Scientist: The target is UPF0102 protein SAMN03159341_106202 from Paenibacillus: MNKQLTRKQLGALGEELAWTYLEEQHYELIEKNWRCRTGEIDLIVMEDSCLVFVEVRTRSGSPLFGTPQESVNAKKQQQVMETAQFYVHRYQKQHLQLRFDVISIITTKTGTQVSLNHLVNAF

The starting nanobody, numbered sequentially, is: EVQLVESGGGLVQPGGSLTLSCAASGFITDIYFGAWYRQAPGKKRELVAFIYVGGFINYMDSVKGRFTISRDNAKNSVYLQMNSLRAEDTAVYYCAALTLEVLERSWGQGTLVTVSS

The predicted pose of the binder on its target:
């Protein structure tokens, strides 16, 4: 019997899967799990001159019944955008174009990747 | 707490072959993600190949068909079989791995591969 991952382990694995995908696409990693008073940003990466803030959504599910849940609600979108503005101000990145992406991942309960969907400019 | 040890590097002629090994030790039982990177003098480190627990494998374009990554769970090891080596493959090769014990990517110290006549 293969080990089932905890929710924390699955989240961490999902973030690593998301970063590896972006690395293959030649993104540069700037930060993981950057945090300030308004929230946390899962990944901050650079694509050429574009500073990209990535929300990673990972779900486990049965291979027989999985349906991706890809949308990020308006409250979470606002939180991520506010947190990104603090990052831009703190590190003086006002000259860069900004983009907000979502990466949605479905795995089995043992961590095997079922799907990965990268939503560019998701909000 | 996880230690990765690379081995198998060395000097080889163009067209030759090498097998790199990366063994994980410490308080681990499984590698969920394994990868090989390389860094030539004066260049950025680049991803060469990776393998996930589910069997997903990918290679950089310039090594497709020449290199093969594999994993042996019983030995907590990741391998890179390098065939048809070229001068541009000369680099220090680094192993990276993700385990449940650490929950973040760990790195080895590197092994030098030199392809020269």
């Amino acid at each position: 019997m293969n080990k089932q991952l905890t929710r924390k382990q699955l989240g961490a694995l999902g973030e690593e899967l998301a970063w590896t995908y972006l690395e293959e696409q030649h993104y540069e990693l700037i930060e993981k799990n950057w945090r300030c008073r308004t929230g946390e940003i899962d990944l901050i990466v650079m694509e050429d001159s574009c500073l990209v803030f990535v929300e990673v959504r990972t779900r486990s599910g049965s291979p027989l019944f999985g349906t991706p849940q890809e949308s990020v609600n308006a409250k979470k979108q606002q939180q991520v955008m506010e947190t990104a503005q603090f990052y831009v101000h703190r590190y003086q990145k006002q000259h860069l174009q900004l983009r907000f992406d979502v990466i949605s991942i479905i795995t089995t309960k043992t961590g095997t990747q079922v799907s990965l969907n990268h939503l560019v400019n998701a909000f | 707490e996880v230690q990765l040890v690379e081995s198998g590097g060395g000097l080889v002629q163009p067209g030759g072959s090498l097998t790199l090994s990366c063994a994980a030790s410490g308080f681990i039982t499984d590698i969920y993600f394994g990868a090989w990177y390389r860094q030539a003098p004066g260049k950025k480190r680049e991803l060469v190949a990776f393998i996930y627990v589910g069997g997903f494998i990918n290679y950089m374009d310039s090594v497709k068909g020449r290199f093969t990554i594999s994993r042996d769970n019983a030995k907590n090891s990741v391998y890179l079989q390098m065939n048809s080596l070229r001068a541009e493959d000369t680099a220090v090769y680094y192993c990276a791995a993700l385990t449940l014990e650490v929950l973040e990517r760990s790195w080895g110290q590197g092994t030098l591969v030199t392809v020269s006549s």

Every structure here is predicted, and every verdict on binding is computed from those structures, not measured.

The first mutant changes binder phenylalanine 33 to asparagine and leucine 103 to alanine. Phe33 grazes target Thr20, while Leu103 rests against target Gln9 and Ala12. Gain, loss or no change?

Colleague: A large predicted loss, with no reliable binding pose. Both changes remove nonpolar surface, which may be the cause. The starting design remains our template.

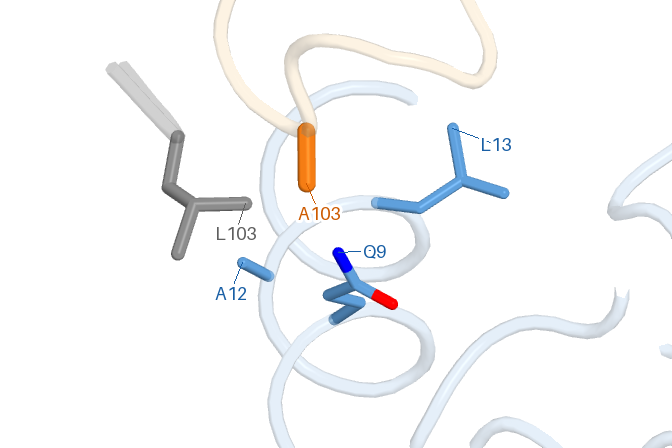
Leucine 103 to alanine, old side chain gray and new orange, with target Gln9, Ala12 and Leu13 in blue. In every panel, a dashed line is a polar contact in that particular model; the text counts only contacts that most of the models share.

Scientist: Binder Arg105 forms salt bridges with target Glu16 and Glu23 and hydrogen-bonds to Thr20. Is arginine 105 to tryptophan, with phenylalanine 33 to asparagine again, an upgrade?

Colleague: No, a steep predicted downgrade, without a dependable pose. Tryptophan probably cannot replace a positive charge facing two glutamates.

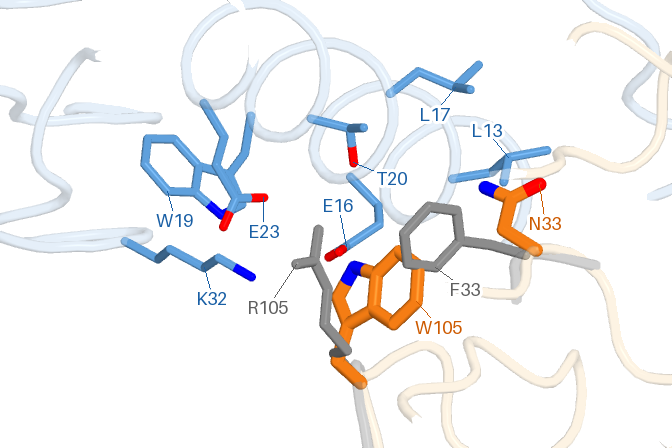
Arginine 105 to tryptophan and phenylalanine 33 to asparagine, overlaid on the template pose near target Glu16, Thr20 and Glu23.

Scientist: Binder Asn58 hydrogen-bonds to target Glu24. Does asparagine 58 to tyrosine, with leucine 103 to phenylalanine, favour or disfavour binding?

Colleague: It strongly disfavours predicted binding. No convincing complex emerges, perhaps because the rings are too bulky.

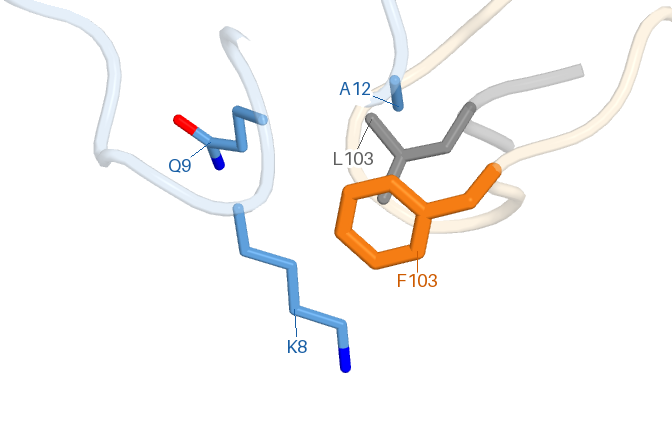
Leucine 103 to phenylalanine beside target Lys8, Gln9 and Ala12.

Scientist: Binder Gly54 skims target Thr112, and Leu98 leans on target Glu16. Should glycine 54 to asparagine with leucine 98 to phenylalanine be considered a downgrade?

Colleague: No, a predicted upgrade, and the new template. Asn54 packs against Thr112, and Phe98 in CDR3 spans Ala12, Leu13 and Glu16 on a target helix. Binder Lys44 gains a salt bridge to target Glu28, though binder Tyr52 loses its hydrogen bonds. Fuller packing plausibly helps, but neither change is isolated.

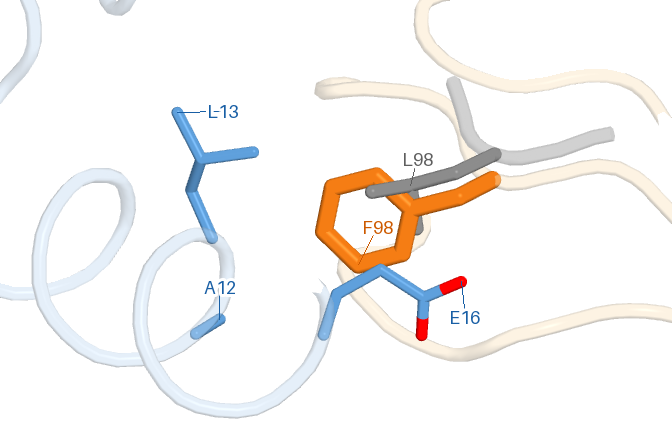
Leucine 98 to phenylalanine beside target Ala12, Leu13 and Glu16.

Scientist: In what direction would asparagine 54 to histidine and arginine 105 to valine move binding? Asn54 touches target Thr112; Arg105 touches target Glu16, Trp19, Thr20 and Glu23.

Colleague: Sharply downward in the prediction, with no trustworthy pose. Valine cannot form salt bridges, a likely contributor.

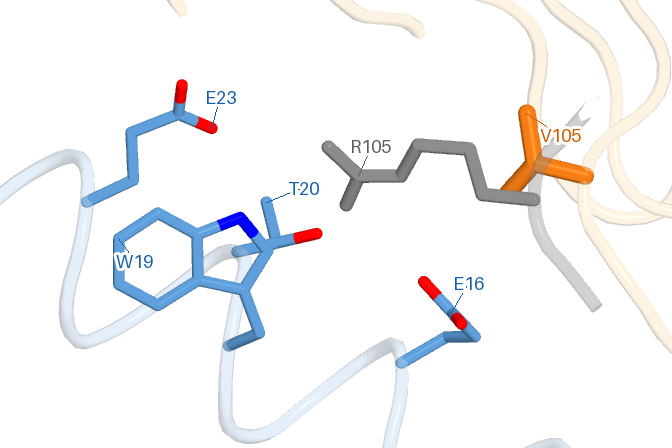
Arginine 105 to valine beside target Glu16, Trp19, Thr20 and Glu23.

Scientist: Binder Phe33 now lies against target Glu16 and Thr20, and Phe50 against target Thr20 and Glu24. What happens with phenylalanine 33 to leucine and phenylalanine 50 to threonine?

Colleague: Predicted binding improves, so this becomes the template. Leu33 keeps the same partners, while Thr50 and binder Tyr52 both hydrogen-bond to target Glu24. Leucine may preserve nonpolar packing that asparagine could not.

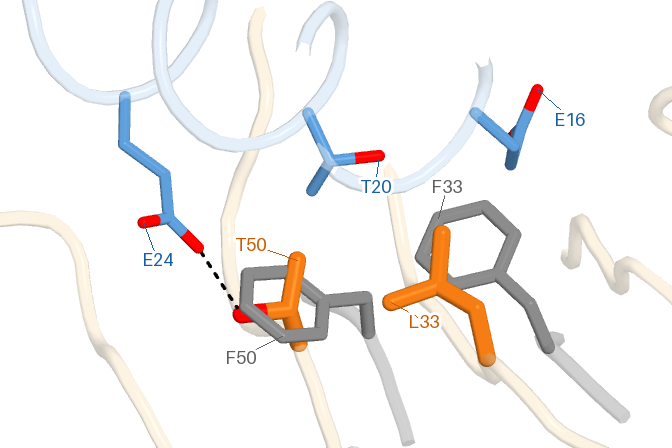
Phenylalanine 33 to leucine and phenylalanine 50 to threonine beside target Glu16, Thr20 and Glu24.

Scientist: Binder Leu100 contacts target Leu5 and Gln9; Leu103 contacts target Lys8, Gln9 and Ala12. Gain, loss or no change from leucine 100 to tryptophan and leucine 103 to glutamine?

Colleague: A large computed loss. Trp100 keeps only Leu5, Gln103 hardly reaches its partners, and binder Phe98 loses target Ala12. The leucines seem to fit this surface more snugly.

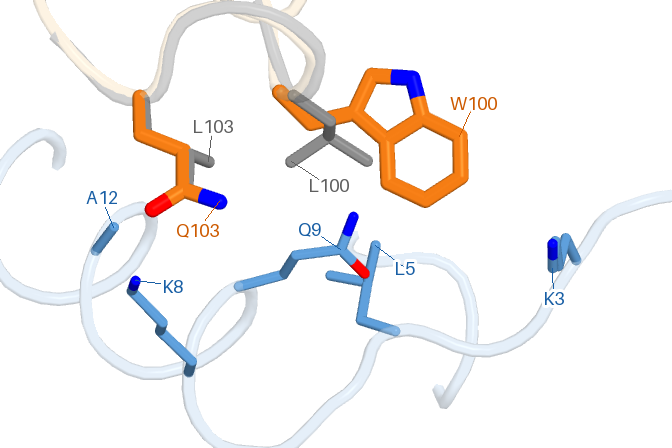
Leucine 100 to tryptophan and leucine 103 to glutamine beside target Leu5, Lys8, Gln9 and Ala12.

Scientist: Binder Thr50 bonds to target Glu24, and Arg105 to target Glu16, Thr20 and Glu23. Is threonine 50 back to phenylalanine, with arginine 105 to lysine, an upgrade?

Colleague: Yes, a predicted upgrade, and both changes enter the template. Phe50 again covers Thr20 and Glu24, while Lys105 bridges only to Glu16. Binder Tyr52 trades its Glu24 bond for one to the target's Gly111 backbone and packs against Leu13 and Val114. That reseating may outweigh the lost bonds.

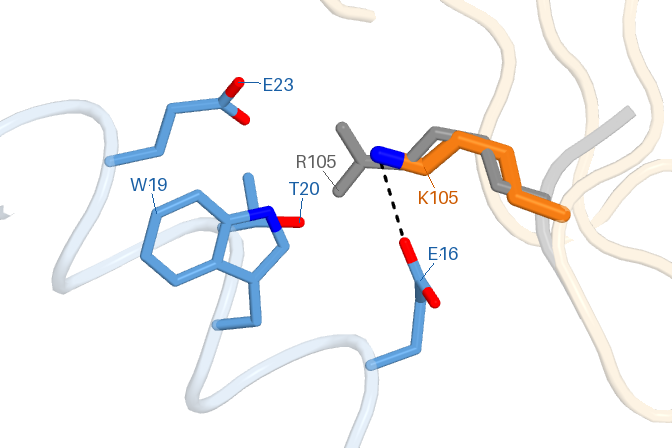
Arginine 105 to lysine beside target Glu16, Trp19, Thr20 and Glu23.

Scientist: Binder Val53 sits against target Thr112, and Leu100 against target Leu5 and Gln9. Do valine 53 to proline and leucine 100 to phenylalanine favour or disfavour binding?

Colleague: They heavily disfavour modelled binding, leaving the pose uncertain. Proline may distort CDR2, or the ring may fit poorly.

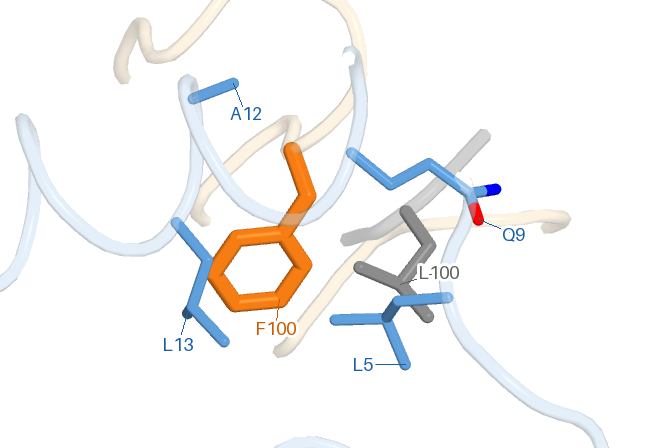
Leucine 100 to phenylalanine, overlaid on the template pose near target Leu5 and Gln9.

Scientist: Binder Asn54 hydrogen-bonds to the target's Thr112 backbone, and Phe98 covers target Ala12, Leu13 and Glu16. Is asparagine 54 to valine with phenylalanine 98 to tyrosine a downgrade?

Colleague: Yes, a major predicted downgrade, despite new contacts with target Met1. Val54 has no stable partner, Tyr98 loses Ala12, and binder Asn58 loses its bond to target Glu24. Valine's side chain cannot hydrogen-bond, and tyrosine's hydroxyl may disturb the packing.

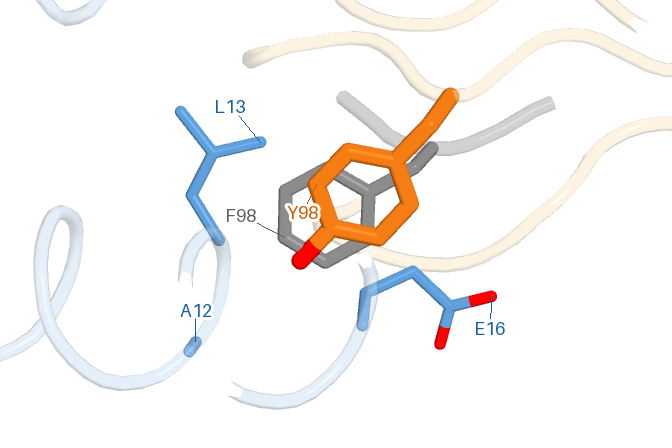
Phenylalanine 98 to tyrosine beside target Ala12, Leu13 and Glu16.

Scientist: Binder Tyr32 touches target Leu13 and Gly111 and hydrogen-bonds to the Thr110 backbone; Val53 touches target Thr112. Which way would tyrosine 32 to phenylalanine and valine 53 to isoleucine move binding?

Colleague: Far downward, by prediction, with no credible pose. Even conservative changes may matter when one removes a bonding hydroxyl and the other adds bulk.

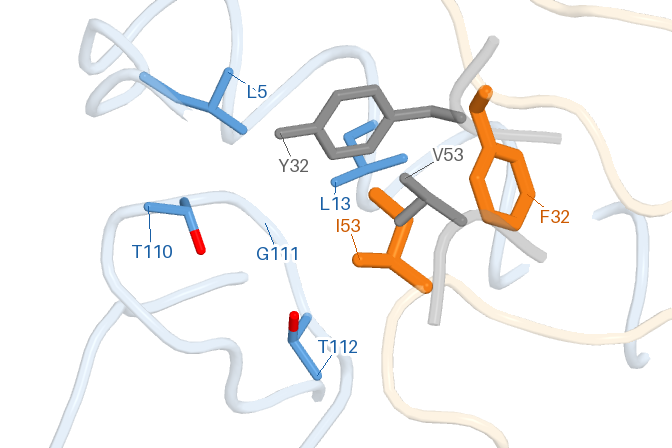
Tyrosine 32 to phenylalanine and valine 53 to isoleucine beside target Leu13, Thr110, Gly111 and Thr112.

Scientist: What happens with tyrosine 32 to aspartate and asparagine 58 to lysine, replacing the residues bonded to target Thr110 and Glu24?

Colleague: Predicted binding deteriorates badly, and the binder cannot be placed reliably. Aspartate probably lacks tyrosine's reach and packing, and any attraction between lysine and Glu24 fails to compensate.

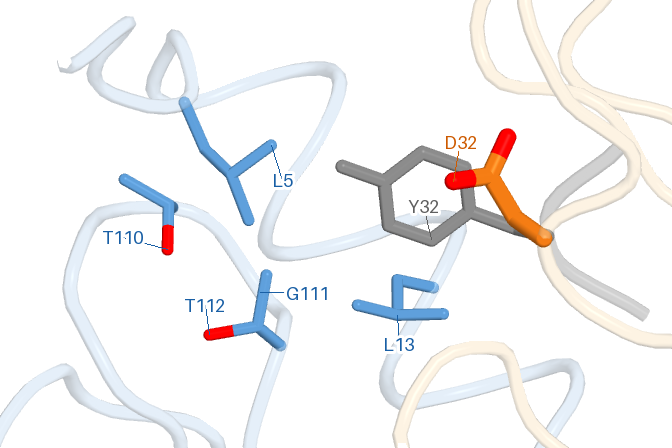
Tyrosine 32 to aspartate beside target Leu13, Thr110 and Gly111.

Scientist: Gain, loss or no change from valine 53 to aspartate and asparagine 58 to tyrosine, where the template meets target Thr112 and Glu24?

Colleague: A heavy predicted loss. The binder docks differently, with Asp53 against target Gln94 and Tyr58 contacting target Gln77 and Met81. This suggests the original site no longer suits it.

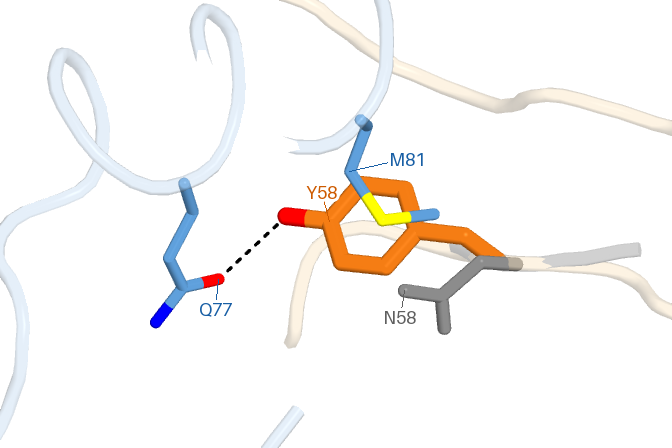
Asparagine 58 to tyrosine near target Gln77 and Met81, with the template overlaid on the mutant's pose.

Scientist: Is leucine 100 to phenylalanine with leucine 103 to aspartate an upgrade? Those leucines cover target Leu5, Lys8, Gln9 and Ala12.

Colleague: No, a severe computed downgrade, with the pose unresolved. Aspartate presumably sacrifices nonpolar packing, even with the positive Lys8 nearby.

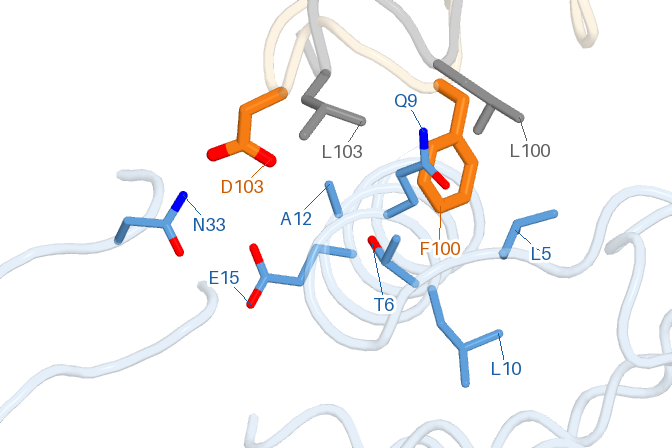
Leucine 100 to phenylalanine and leucine 103 to aspartate, overlaid on the template pose near target Leu5, Gln9 and Ala12.

Scientist: Binder Tyr52 nestles against target Leu13, Leu17 and Val114 and bonds to Gly111. Does tyrosine 52 to phenylalanine, again with leucine 103 to aspartate, favour or disfavour binding?

Colleague: It greatly disfavours predicted binding and yields no firm pose. Losing the hydroxyl may hurt, but Asp103 alone could account for this.

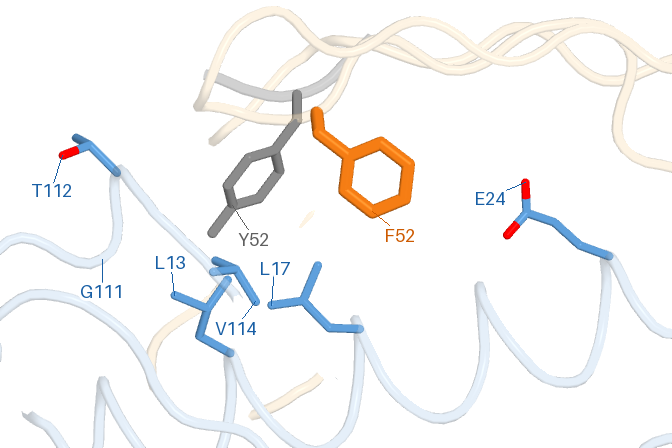
Tyrosine 52 to phenylalanine, overlaid on the template pose near target Leu13, Leu17, Gly111 and Val114.

Scientist: Binder Leu33 touches target Thr20, and Lys105 pairs with target Glu16. Should leucine 33 to arginine with lysine 105 to asparagine count as a downgrade?

Colleague: Yes, a large predicted downgrade, lacking a reliable complex. Asparagine forfeits the salt bridge, and a charge at position 33 apparently cannot stand in.

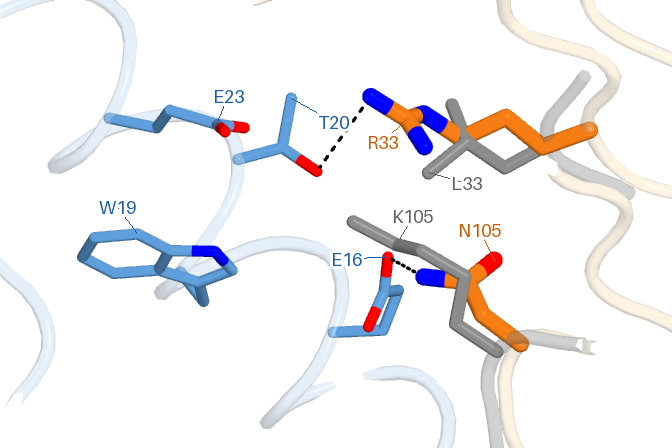
Leucine 33 to arginine and lysine 105 to asparagine beside target Glu16, Thr20 and Glu23.

Scientist: Binder Asn54 bonds to target Thr112, and Leu100 meets target Leu5 and Gln9. In what direction would asparagine 54 to glutamine and leucine 100 to serine move binding?

Colleague: Steeply downward in the model. The pose shifts, Gln54 finds no lasting contact, Ser100 makes a backbone hydrogen bond with Gln9, and binder Lys44 loses its salt bridge. Glutamine may be too long, and serine too small to pack.

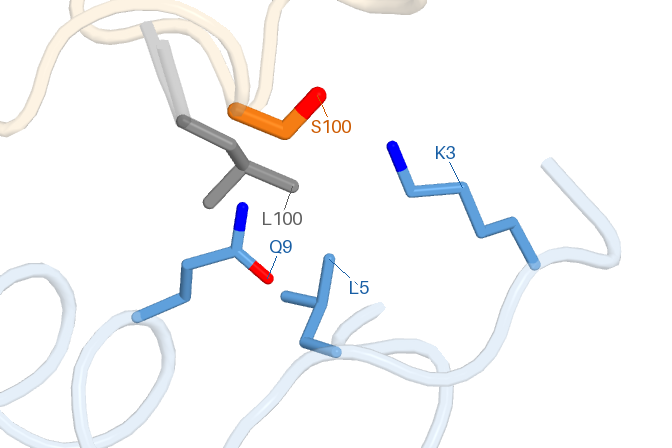
Leucine 100 to serine beside target Lys3, Leu5 and Gln9.

Scientist: Which design comes out best overall?

Colleague: The template carrying phenylalanine 33 to leucine, glycine 54 to asparagine, leucine 98 to phenylalanine and arginine 105 to lysine. It is predicted to bind far better than the start, with a confidently modelled interface: EVQLVESGGGLVQPGGSLTLSCAASGFITDIYLGAWYRQAPGKKRELVAFIYVNGFINYMDSVKGRFTISRDNAKNSVYLQMNSLRAEDTAVYYCAAFTLEVLEKSWGQGTLVTVSS

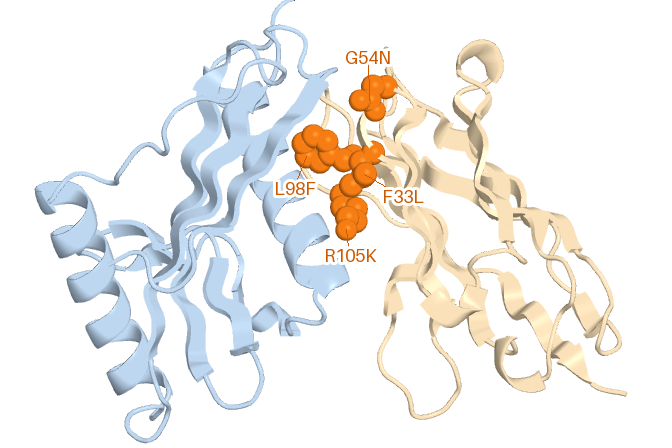
The whole final complex, target pale blue and binder pale orange, with side chains that differ from the start as orange spheres.

Scientist: So what does this target want from a binder?

Colleague: Along the target helix and nearby Leu5, the predictions favour nonpolar packing from binder Leu33, Phe50, Phe98, Leu100 and Leu103, though position 50 also tolerates threonine. The target's glutamates suit charged or polar partners: binder Lys105 for Glu16, Tyr37 for Glu23, Asn58 for Glu24 and Lys44 for Glu28. At the target loop from Thr110 to Thr112, they favour binder Tyr32, Tyr52 and Asn54 hydrogen-bonding to the backbone, with a compact Val53 alongside.

Because the changes come in pairs, individual blame is uncertain. Still, the predictions argue against removing the positive charge at 105, putting polar residues at 33, replacing the leucines at 100 and 103 with aromatic, small or polar residues, and giving up the hydrogen bonds at 32, 52, 54 and 58.